Designing a minibinder against ribosome-binding factor A

The surface this binder covers is mostly one face of a long helix near the C-terminus of ribosome-binding factor A from Thioalkalivibrio sulfidiphilus, together with part of the neighboring β-sheet. That face is hydrophobic in the middle and charged toward its ends, and the 92-residue binder lays its first and third helices along it. All structures and binding effects described here are computed, so experiments might tell a different story.

The target sequence is: MPRDFSRTERVGDQIQRELAELIRMELKDPRVGMVTLAGVEVSRDLAHAKVWFTVLGSEQQIADTTEGLQRAAGFLRRELGRRMRLRTVPHLHFQYDDTQEKGARLSALIDKAVAEDRAQHPDDDEDRS

The starting binder is: SERFFRIGDEIDEAAIDLLANQDRLASPETRGVIAEMKQTAGNFRRYLQLAKADPRRRREYIKRAVRELKRLKRQIPEYARLAEIATPRKNQ

Predicted structure:
Amino acid sequence: MPRDFSRTERVGDQIQRELAELIRMELKDPRVGMVTLAGVEVSRDLAHAKVWFTVLGSEQQIADTTEGLQRAAGFLRRELGRRMRLRTVPHLHFQYDDTQEKGARLSALIDKAVAEDRAQHPDDDEDRS
Amino acid sequence: SERFFRIGDEIDEAAIDLLANQDRLASPETRGVIAEMKQTAGNFRRYLQLAKADPRRRREYIKRAVRELKRLKRQIPEYARLAEIATPRKNQ
Repeated sequence: MPRDFSRTERVGDQIQRELAELIRMELKDPRVGMVTLAGVEVSRDLAHAKVWFTVLGSEQQIADTTEGLQRAAGFLRRELGRRMRLRTVPHLHFQYDDTQEKGARLSALIDKAVAEDRAQHPDDDEDRS
Repeated sequence: SERFFRIGDEIDEAAIDLLANQDRLASPETRGVIAEMKQTAGNFRRYLQLAKADPRRRREYIKRAVRELKRLKRQIPEYARLAEIATPRKNQ
């Protein structure tokens, strides 16, 4: 039973809690929208943390929020160090969780392919289930 | 047609991209939905490849590919719902 994974898991959970508060309370960048942290993955050597997030809004809001978070990464890392009293504070890498957008894109491509097939073969019109 | 094949290639790439990193999700329910979608996407890829390779049976394989696409489309809402409540946890 690997016990080392439990440690990185616990550190990641703590980072997620502290970062969520720091972003909400301390980050005043107008580019950053209403962020929800979806998860934090910490590397085994604790040098890097991938921070998954979602934000409500348009594609532009997502891009602005991602840029704002990346520009604030140094500040947030320093504040994490103070709050968590870590000797080695992971570098933060923010990544948007884009599952909904990828699902919508796949769905749209499927519709396009089905429409293309219908246009090429109108005689095969009722193939449902 | 060549247009259907181009869209089909985009679908294959988009499905791989959507399903990437899903091994990090822990829930048995989530894994089941992922496995079903992977199977459906794999079936589509296979029929697409067969359609490209065999002009004699091309129409037959395209019809099978379209059936898999319709199934895949029905699976997307469930997958998106599970991703909405799940978080990536571990690198590795």

At the center, the target's Leu106, Leu109 and Ile110 meet a group of binder side chains that includes Ile11, Ala14, Ala15, Leu69 and Leu72. Salt bridges flank them, joining binder Asp17 to target Lys102 and binder Lys73 to target Asp111.

The first mutant is Ile11→Val + Glu84→Ala. Ile11, in the binder's first helix, rests against target Leu109 and Ile110, while Glu84, in the third, only grazes target Gln100. Predicted binding is essentially unchanged, and the starting design stays. Although the binder shifts on the target, valine keeps both hydrophobic partners, which suggests that isoleucine's extra carbon is dispensable.

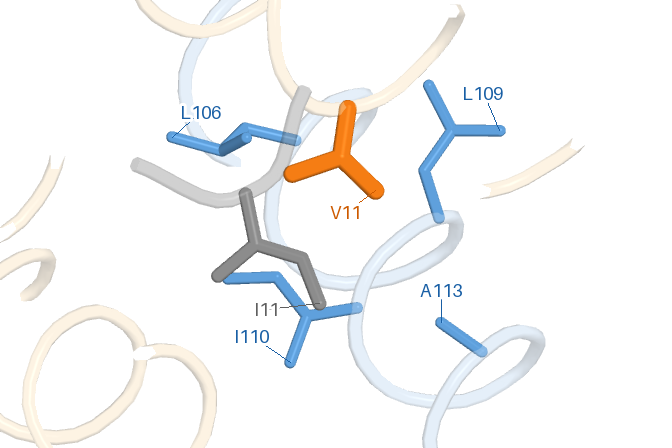
Ile11→Val beside target Leu106, Leu109, Ile110 and Ala113, with the old side chain gray, the new one orange and the target blue. Dashes in these pictures mark polar contacts in a single prediction; the text goes by what most predictions agree on, which may be fewer bonds.

Gln22→Met changes a first-helix residue that has no lasting contact with the target. It is predicted to boost binding, and this becomes the best design so far. The methionine only brushes target Thr99, but the binder settles differently, bringing its Leu25 against target Trp52 and Asp97 and its Asn21 against target Lys102. The gain may owe more to this repositioning than to methionine's own contact.

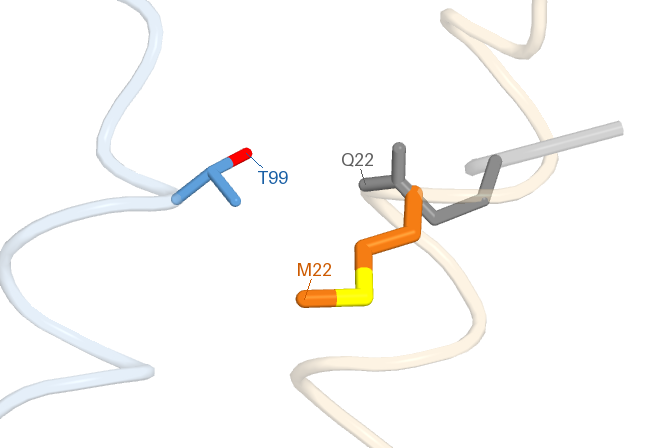
Gln22→Met near target Thr99, with the old binder superimposed on the new pose.

Ile7→Asp + Ile11→Ser replaces two first-helix isoleucines. Ile7 lies against target Lys112, Ala113 and Glu116, and Ile11 now reaches Leu106 as well as Leu109 and Ile110. The pair is predicted to diminish binding sharply and is dropped. The binder moves, and neither new side chain holds a contact. Short polar groups probably cover this greasy stretch poorly, though the two effects cannot be separated.

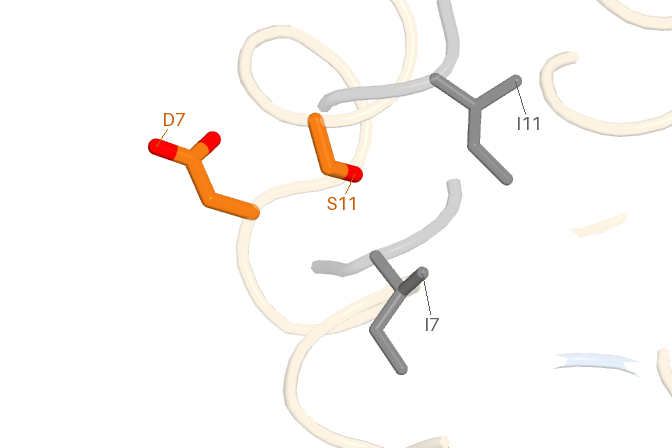
Ile7→Asp + Ile11→Ser, with the old binder overlaid on the new pose.

Next comes Glu10→Asp + Ile11→Leu + Ala15→Gly + Lys73→Met. On either side of Ile11, Glu10 touches target Leu109 and Ala15 touches Leu106, while Lys73, in the third helix, lies on target Ile110 and pairs with Asp111. Predicted binding holds level, and none of these is kept. Aspartate and leucine retain their predecessors' partners, glycine nearly loses Leu106, and methionine trades the salt bridge for contact with target Ser107. Small gains and losses may cancel.

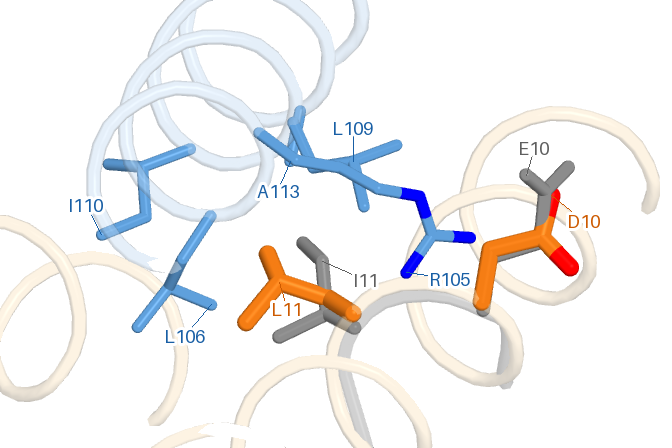
Ile11→Leu and Glu10→Asp with target Arg105, Leu106, Leu109, Ile110 and Ala113.

Ile11→Arg + Leu72→Phe alters the central patch from both helices, since both old residues touch target Leu106 and Ile110. There is little predicted effect on binding, so the design stays as it is. Phenylalanine keeps leucine's partners, and arginine lies along Leu106 and Leu109 but loses Ile110. The hydrocarbon stem of arginine may partly stand in for isoleucine.

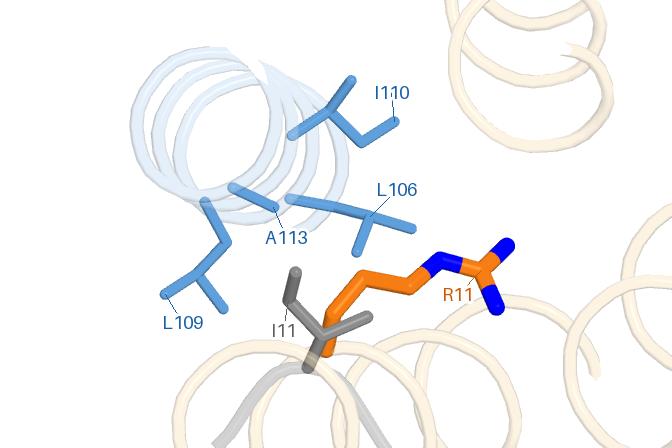
Ile11→Arg beside target Leu106, Leu109, Ile110 and Ala113.

Leu18→Phe enlarges a first-helix residue that sits over target Thr99, Lys102 and Gly103. Binding is predicted to stay much the same, and leucine remains. The ring additionally reaches target Leu106, while binder Ile76 loses touch with Gly103, so the extra bulk seems only to redistribute the packing.

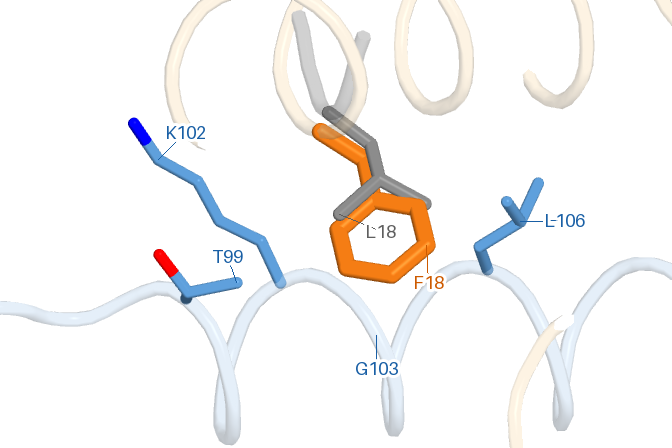
Leu18→Phe with target Thr99, Lys102, Gly103 and Leu106.

In Asn21→Gln + Arg31→Val, the first-helix asparagine starts out hydrogen-bonded to target Asp98, Thr99 and Lys102, whereas the second-helix arginine has no stable target partner. Together the substitutions are predicted to boost binding, and both join Met22 in the best design so far. Glutamine hydrogen-bonds to target Asp97 and lies against Trp52 and Thr99, its extra methylene apparently letting it span sheet and helix. Val31 remains off the interface, making glutamine the likelier cause, although neither is tested alone.

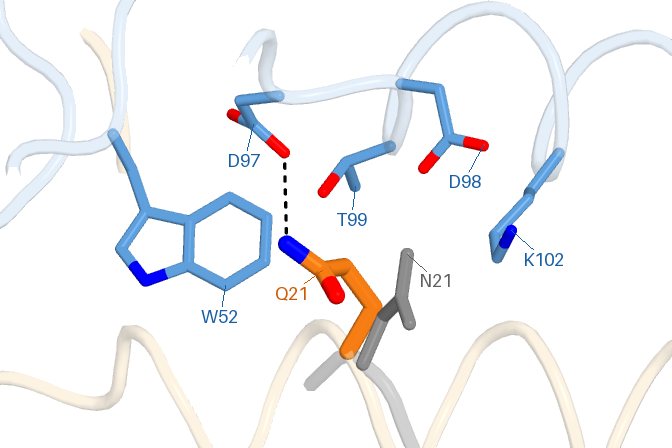
Asn21→Gln among target Trp52, Asp97, Asp98, Thr99 and Lys102.

Met22→Glu puts an acid where methionine now rests on target Thr99. This single substitution is predicted to diminish binding greatly, so methionine stays. Glutamate finds no lasting partner, binder Gln21 leaves target Trp52 and Asp97 for Asp98 and Thr99, and binder Leu25 loses target Ala38. A negative charge is plausibly unwelcome near that acidic loop, and the disturbance seems to spread to its neighbors.

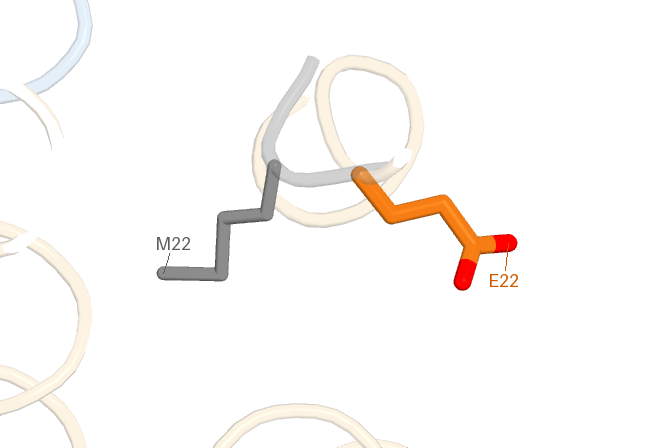
Met22→Glu, with the old binder superimposed on the new pose.

Ile11→Val by itself shortens the side chain touching target Leu106, Leu109 and Ile110. The prediction is for no real change in binding, and isoleucine is retained. Valine gives up Leu106 but holds Leu109 and Ile110, which appears to be enough.

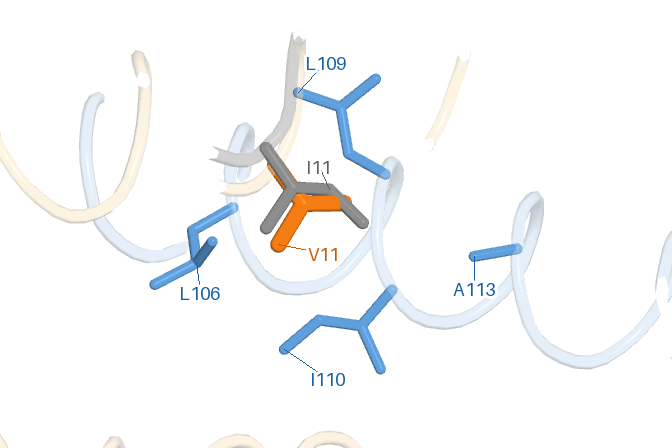
Ile11→Val with target Leu106, Leu109, Ile110 and Ala113.

Ile7→Asn + Gln21→Lys + Arg59→Tyr + Leu69→Phe ranges across the interface. Ile7 covers the area around target Ala113, and Gln21 engages Trp52, Asp97 and Thr99. In the third helix, Arg59 touches target His121 and pairs with Asp117, Asp124 and Asp127, while Leu69 meets Ile110. The combination is predicted to diminish binding and is set aside. Asparagine hydrogen-bonds to target Glu116 but loses Lys112, and lysine turns to Asp98 and Lys102. Tyrosine replaces the salt bridges with a hydrogen bond to Asp124, and phenylalanine stays on Ile110. Lost packing at binder positions 7 and 21 is one plausible cause.

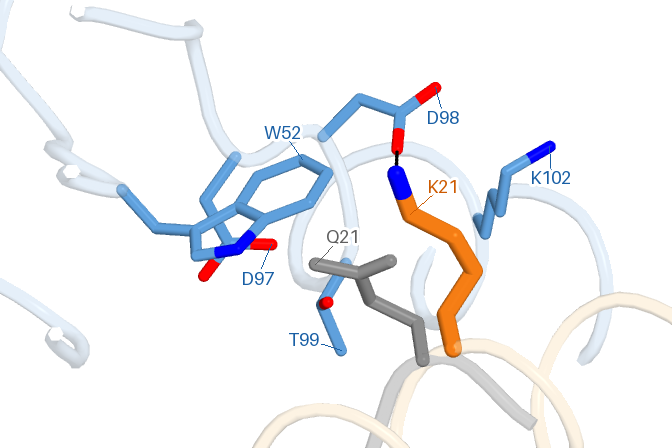
Gln21→Lys among target Trp52, Asp97, Asp98, Thr99 and Lys102.

Ile11→Val + Glu36→Gln combines the residue on the target's central patch with a second-helix residue outside the interface. Predicted binding hardly moves, and neither is carried forward. Valine again lets go of target Leu106, and glutamine finds no partner, so both appear to be tolerated.

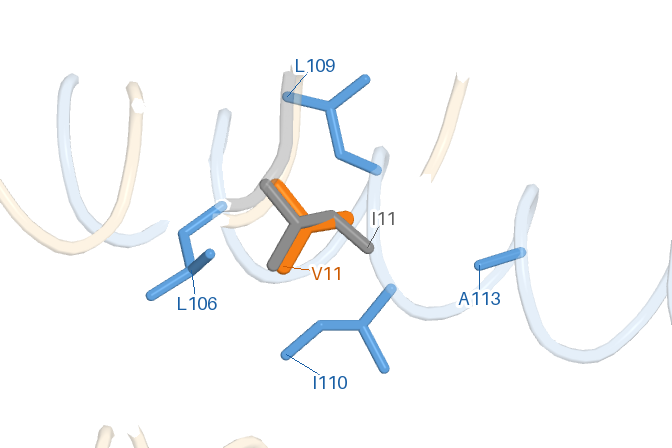
Ile11→Val alongside target Leu106, Leu109, Ile110 and Ala113.

Ile11→Val + Lys90→Arg pairs that same central position with a lysine near the binder's C-terminus that has no regular target contact. This too is predicted to leave binding as it is, and the design is unchanged. Valine holds target Leu109 and Ile110, while arginine preserves the charge without engaging the target.

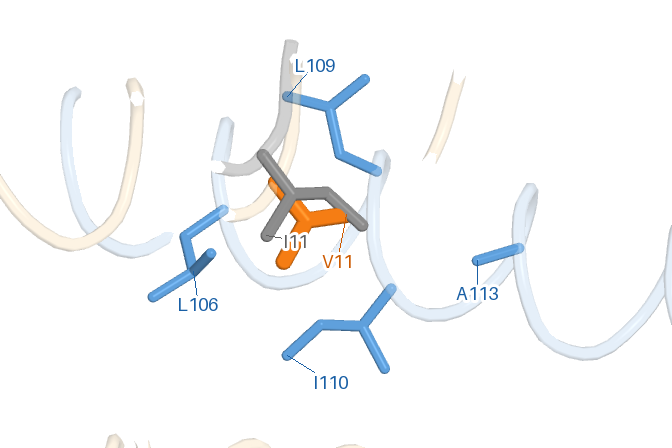
Target Leu106, Leu109, Ile110 and Ala113 around Ile11→Val.

Arg3→Asn + Lys73→Ser removes two positive charges, one lying against target Glu116 and the other touching Ile110 and bridging to Asp111. Binding is expected to be about the same, so neither is adopted. Asparagine still meets Glu116 and serine still meets Ile110, but the salt bridge is gone. Together with the earlier methionine at position 73, this suggests that the bridge contributes little.

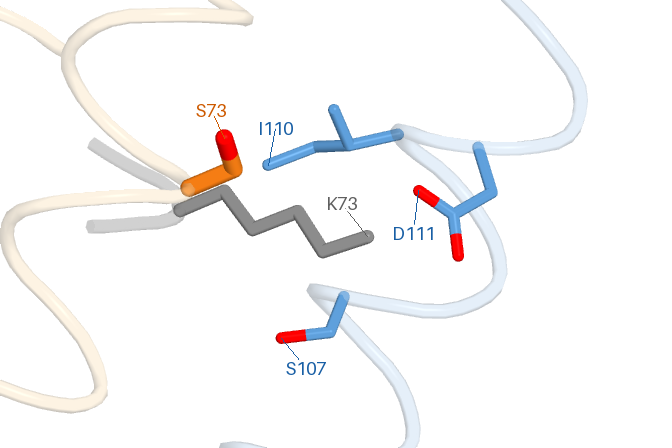
Lys73→Ser with target Ser107, Ile110 and Asp111.

Arg59→Glu + Lys63→Asp + Leu72→Glu + Lys90→Glu makes the third helix much more acidic. Arg59 pairs with the target's C-terminal aspartates, Lys63 skims target Asp124 and Glu126, Leu72 touches Leu106 and Ile110, and Lys90 is free. The mutant is predicted to bind about equally well and is not kept. Glu59 retains target His121 without the salt bridges, Asp63 sits near like charges, and Glu72 keeps leucine's partners. The contacts do not explain why this costs so little.

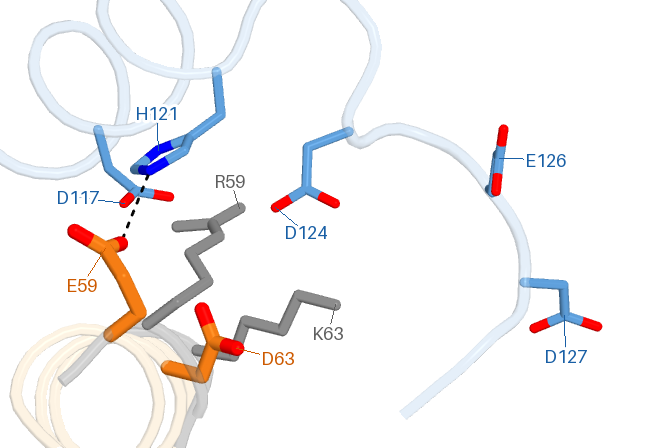
Arg59→Glu and Lys63→Asp near target Asp117, His121, Asp124, Glu126 and Asp127.

Phe4→Tyr + Leu69→Glu changes a first-helix ring lying on target Ala113 and Asp117 and a third-helix leucine lying on Ile110. These substitutions are predicted to diminish binding severely and are discarded. Both new residues keep the old partners, but glutamate brings a charge against hydrophobic Ile110 and close to acidic Asp111. That looks the likelier penalty, though tyrosine's hydroxyl could also contribute.

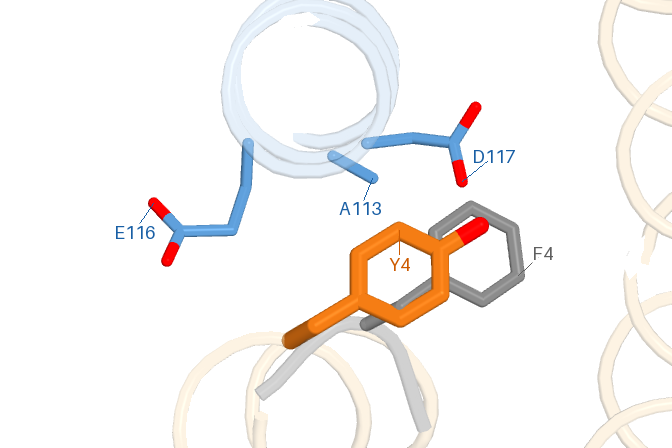
Phe4→Tyr with target Ala113, Glu116 and Asp117.

Ile11→Lys + Leu18→Arg + Leu72→Ala + Lys90→Arg involves two residues on the central patch, the leucine over target Lys102 and Gly103, and the free lysine. The set is predicted to diminish binding greatly and is dropped. The binder can no longer be placed reliably, so its new contacts are unknown. Adding charge while removing so much hydrophobic surface may undermine the core of the interface.

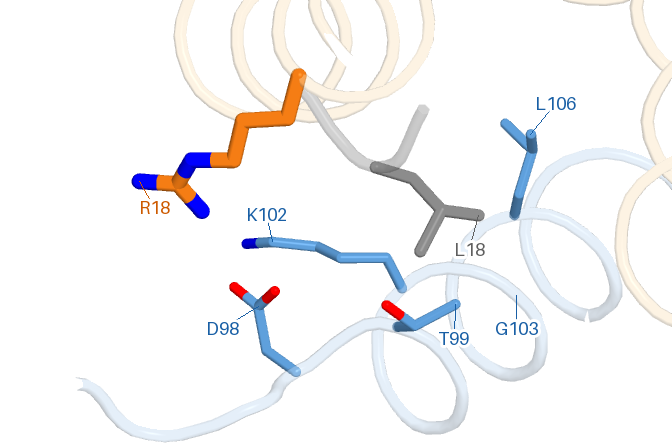
Leu18→Arg with target Asp98, Thr99, Lys102, Gly103 and Leu106.

In Ile11→Lys + Arg67→Lys, the isoleucine touches target Leu106, Leu109 and Ile110, while the third-helix arginine has no settled target contact. This mutant is predicted to diminish binding and is not retained. Lys11 reaches the same partners and Lys67 stays free, but binder Leu25 loses target Asp97. Burying lysine's compact charge may be costly, yet arginine was tolerated here alongside Phe72, so charge alone is an incomplete explanation.

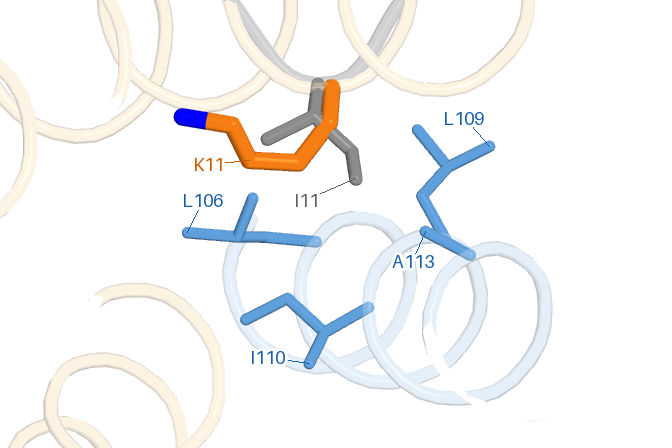
Ile11→Lys beside target Leu106, Leu109, Ile110 and Ala113.

Arg59→Gln changes only the residue that contacts target His121 and bridges to Asp117, Asp124 and Asp127. No appreciable change in binding is predicted, and arginine stays. Glutamine keeps just a hydrogen bond to His121. The salt bridges probably add little, as is common where water competes for the charges.

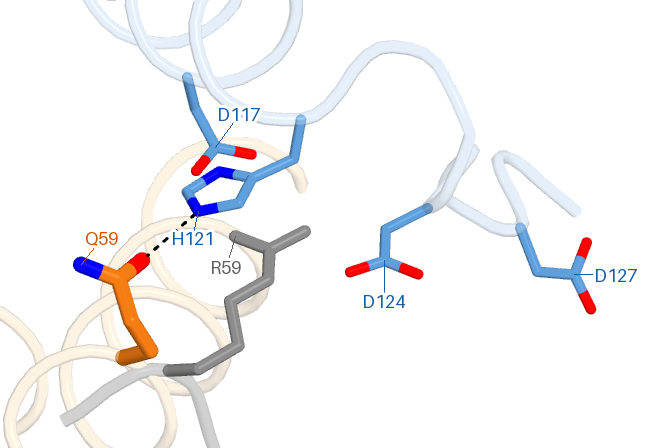
Arg59→Gln near target Asp117, His121, Asp124 and Asp127.

Ile11→Val + Glu68→Ala + Gln75→Leu + Pro88→Gln joins the central-patch substitution to three in the third helix. Glu68 and Gln75 have no persistent target contacts, and Pro88 touches target Gln16. The combination is predicted to boost binding, and all four are carried forward. Valine keeps target Leu109 and Ile110, and the other three do not engage the target. The binder's tail does, however: its Lys90 meets target Gln16, and its Asn91 hydrogen-bonds to Gln16 and the backbone of target Leu37. Removing proline may free the tail, and alanine and leucine may steady the helix. Valine alone was neutral, and none of the others is isolated.

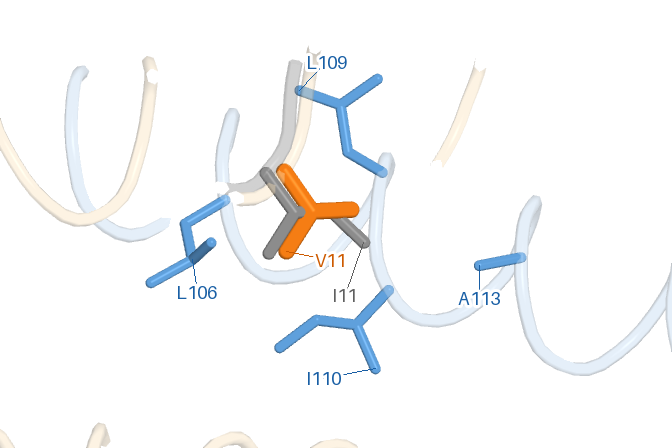
Ile11→Val next to target Leu106, Leu109, Ile110 and Ala113.

That mutant is the best design overall, carrying Ile11→Val + Asn21→Gln + Gln22→Met + Arg31→Val + Glu68→Ala + Gln75→Leu + Pro88→Gln. Together these are predicted to boost binding greatly over the start, and the interface is modelled with confidence.

The final sequence is: SERFFRIGDEVDEAAIDLLAQMDRLASPETVGVIAEMKQTAGNFRRYLQLAKADPRRRREYIKRAVRALKRLKRLIPEYARLAEIATQRKNQ

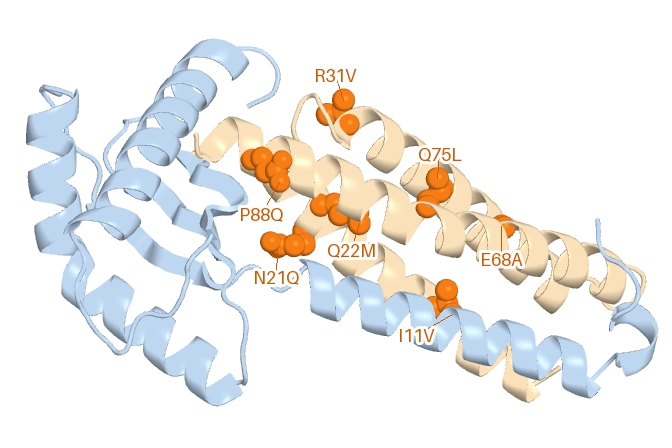
The whole final complex, with the target pale blue, the binder pale orange and side chains that differ from the start as orange spheres.

The predictions favor a binder that covers the target helix from Leu106 to Ala113 with hydrophobic side chains: Phe4, Ile7, Leu69 and an aliphatic residue at position 11, where isoleucine, valine and leucine all serve. Binder position 18 accepts leucine or phenylalanine, and position 72 is more forgiving than its location suggests. Toward the sheet, the favored arrangement has methionine at binder position 22, with Gln21 and Leu25 against target Trp52 and Asp97. A tail able to hydrogen-bond to target Gln16 and Leu37 may help too, whereas the salt bridges from binder Arg59 and Lys73 appear optional.

The clearest thing to avoid is glutamate at binder position 22. On the less direct evidence of combined substitutions, the predictions also disfavor glutamate at 69, short polar residues at 7, serine or lysine at 11, and removing several central hydrophobic side chains at once.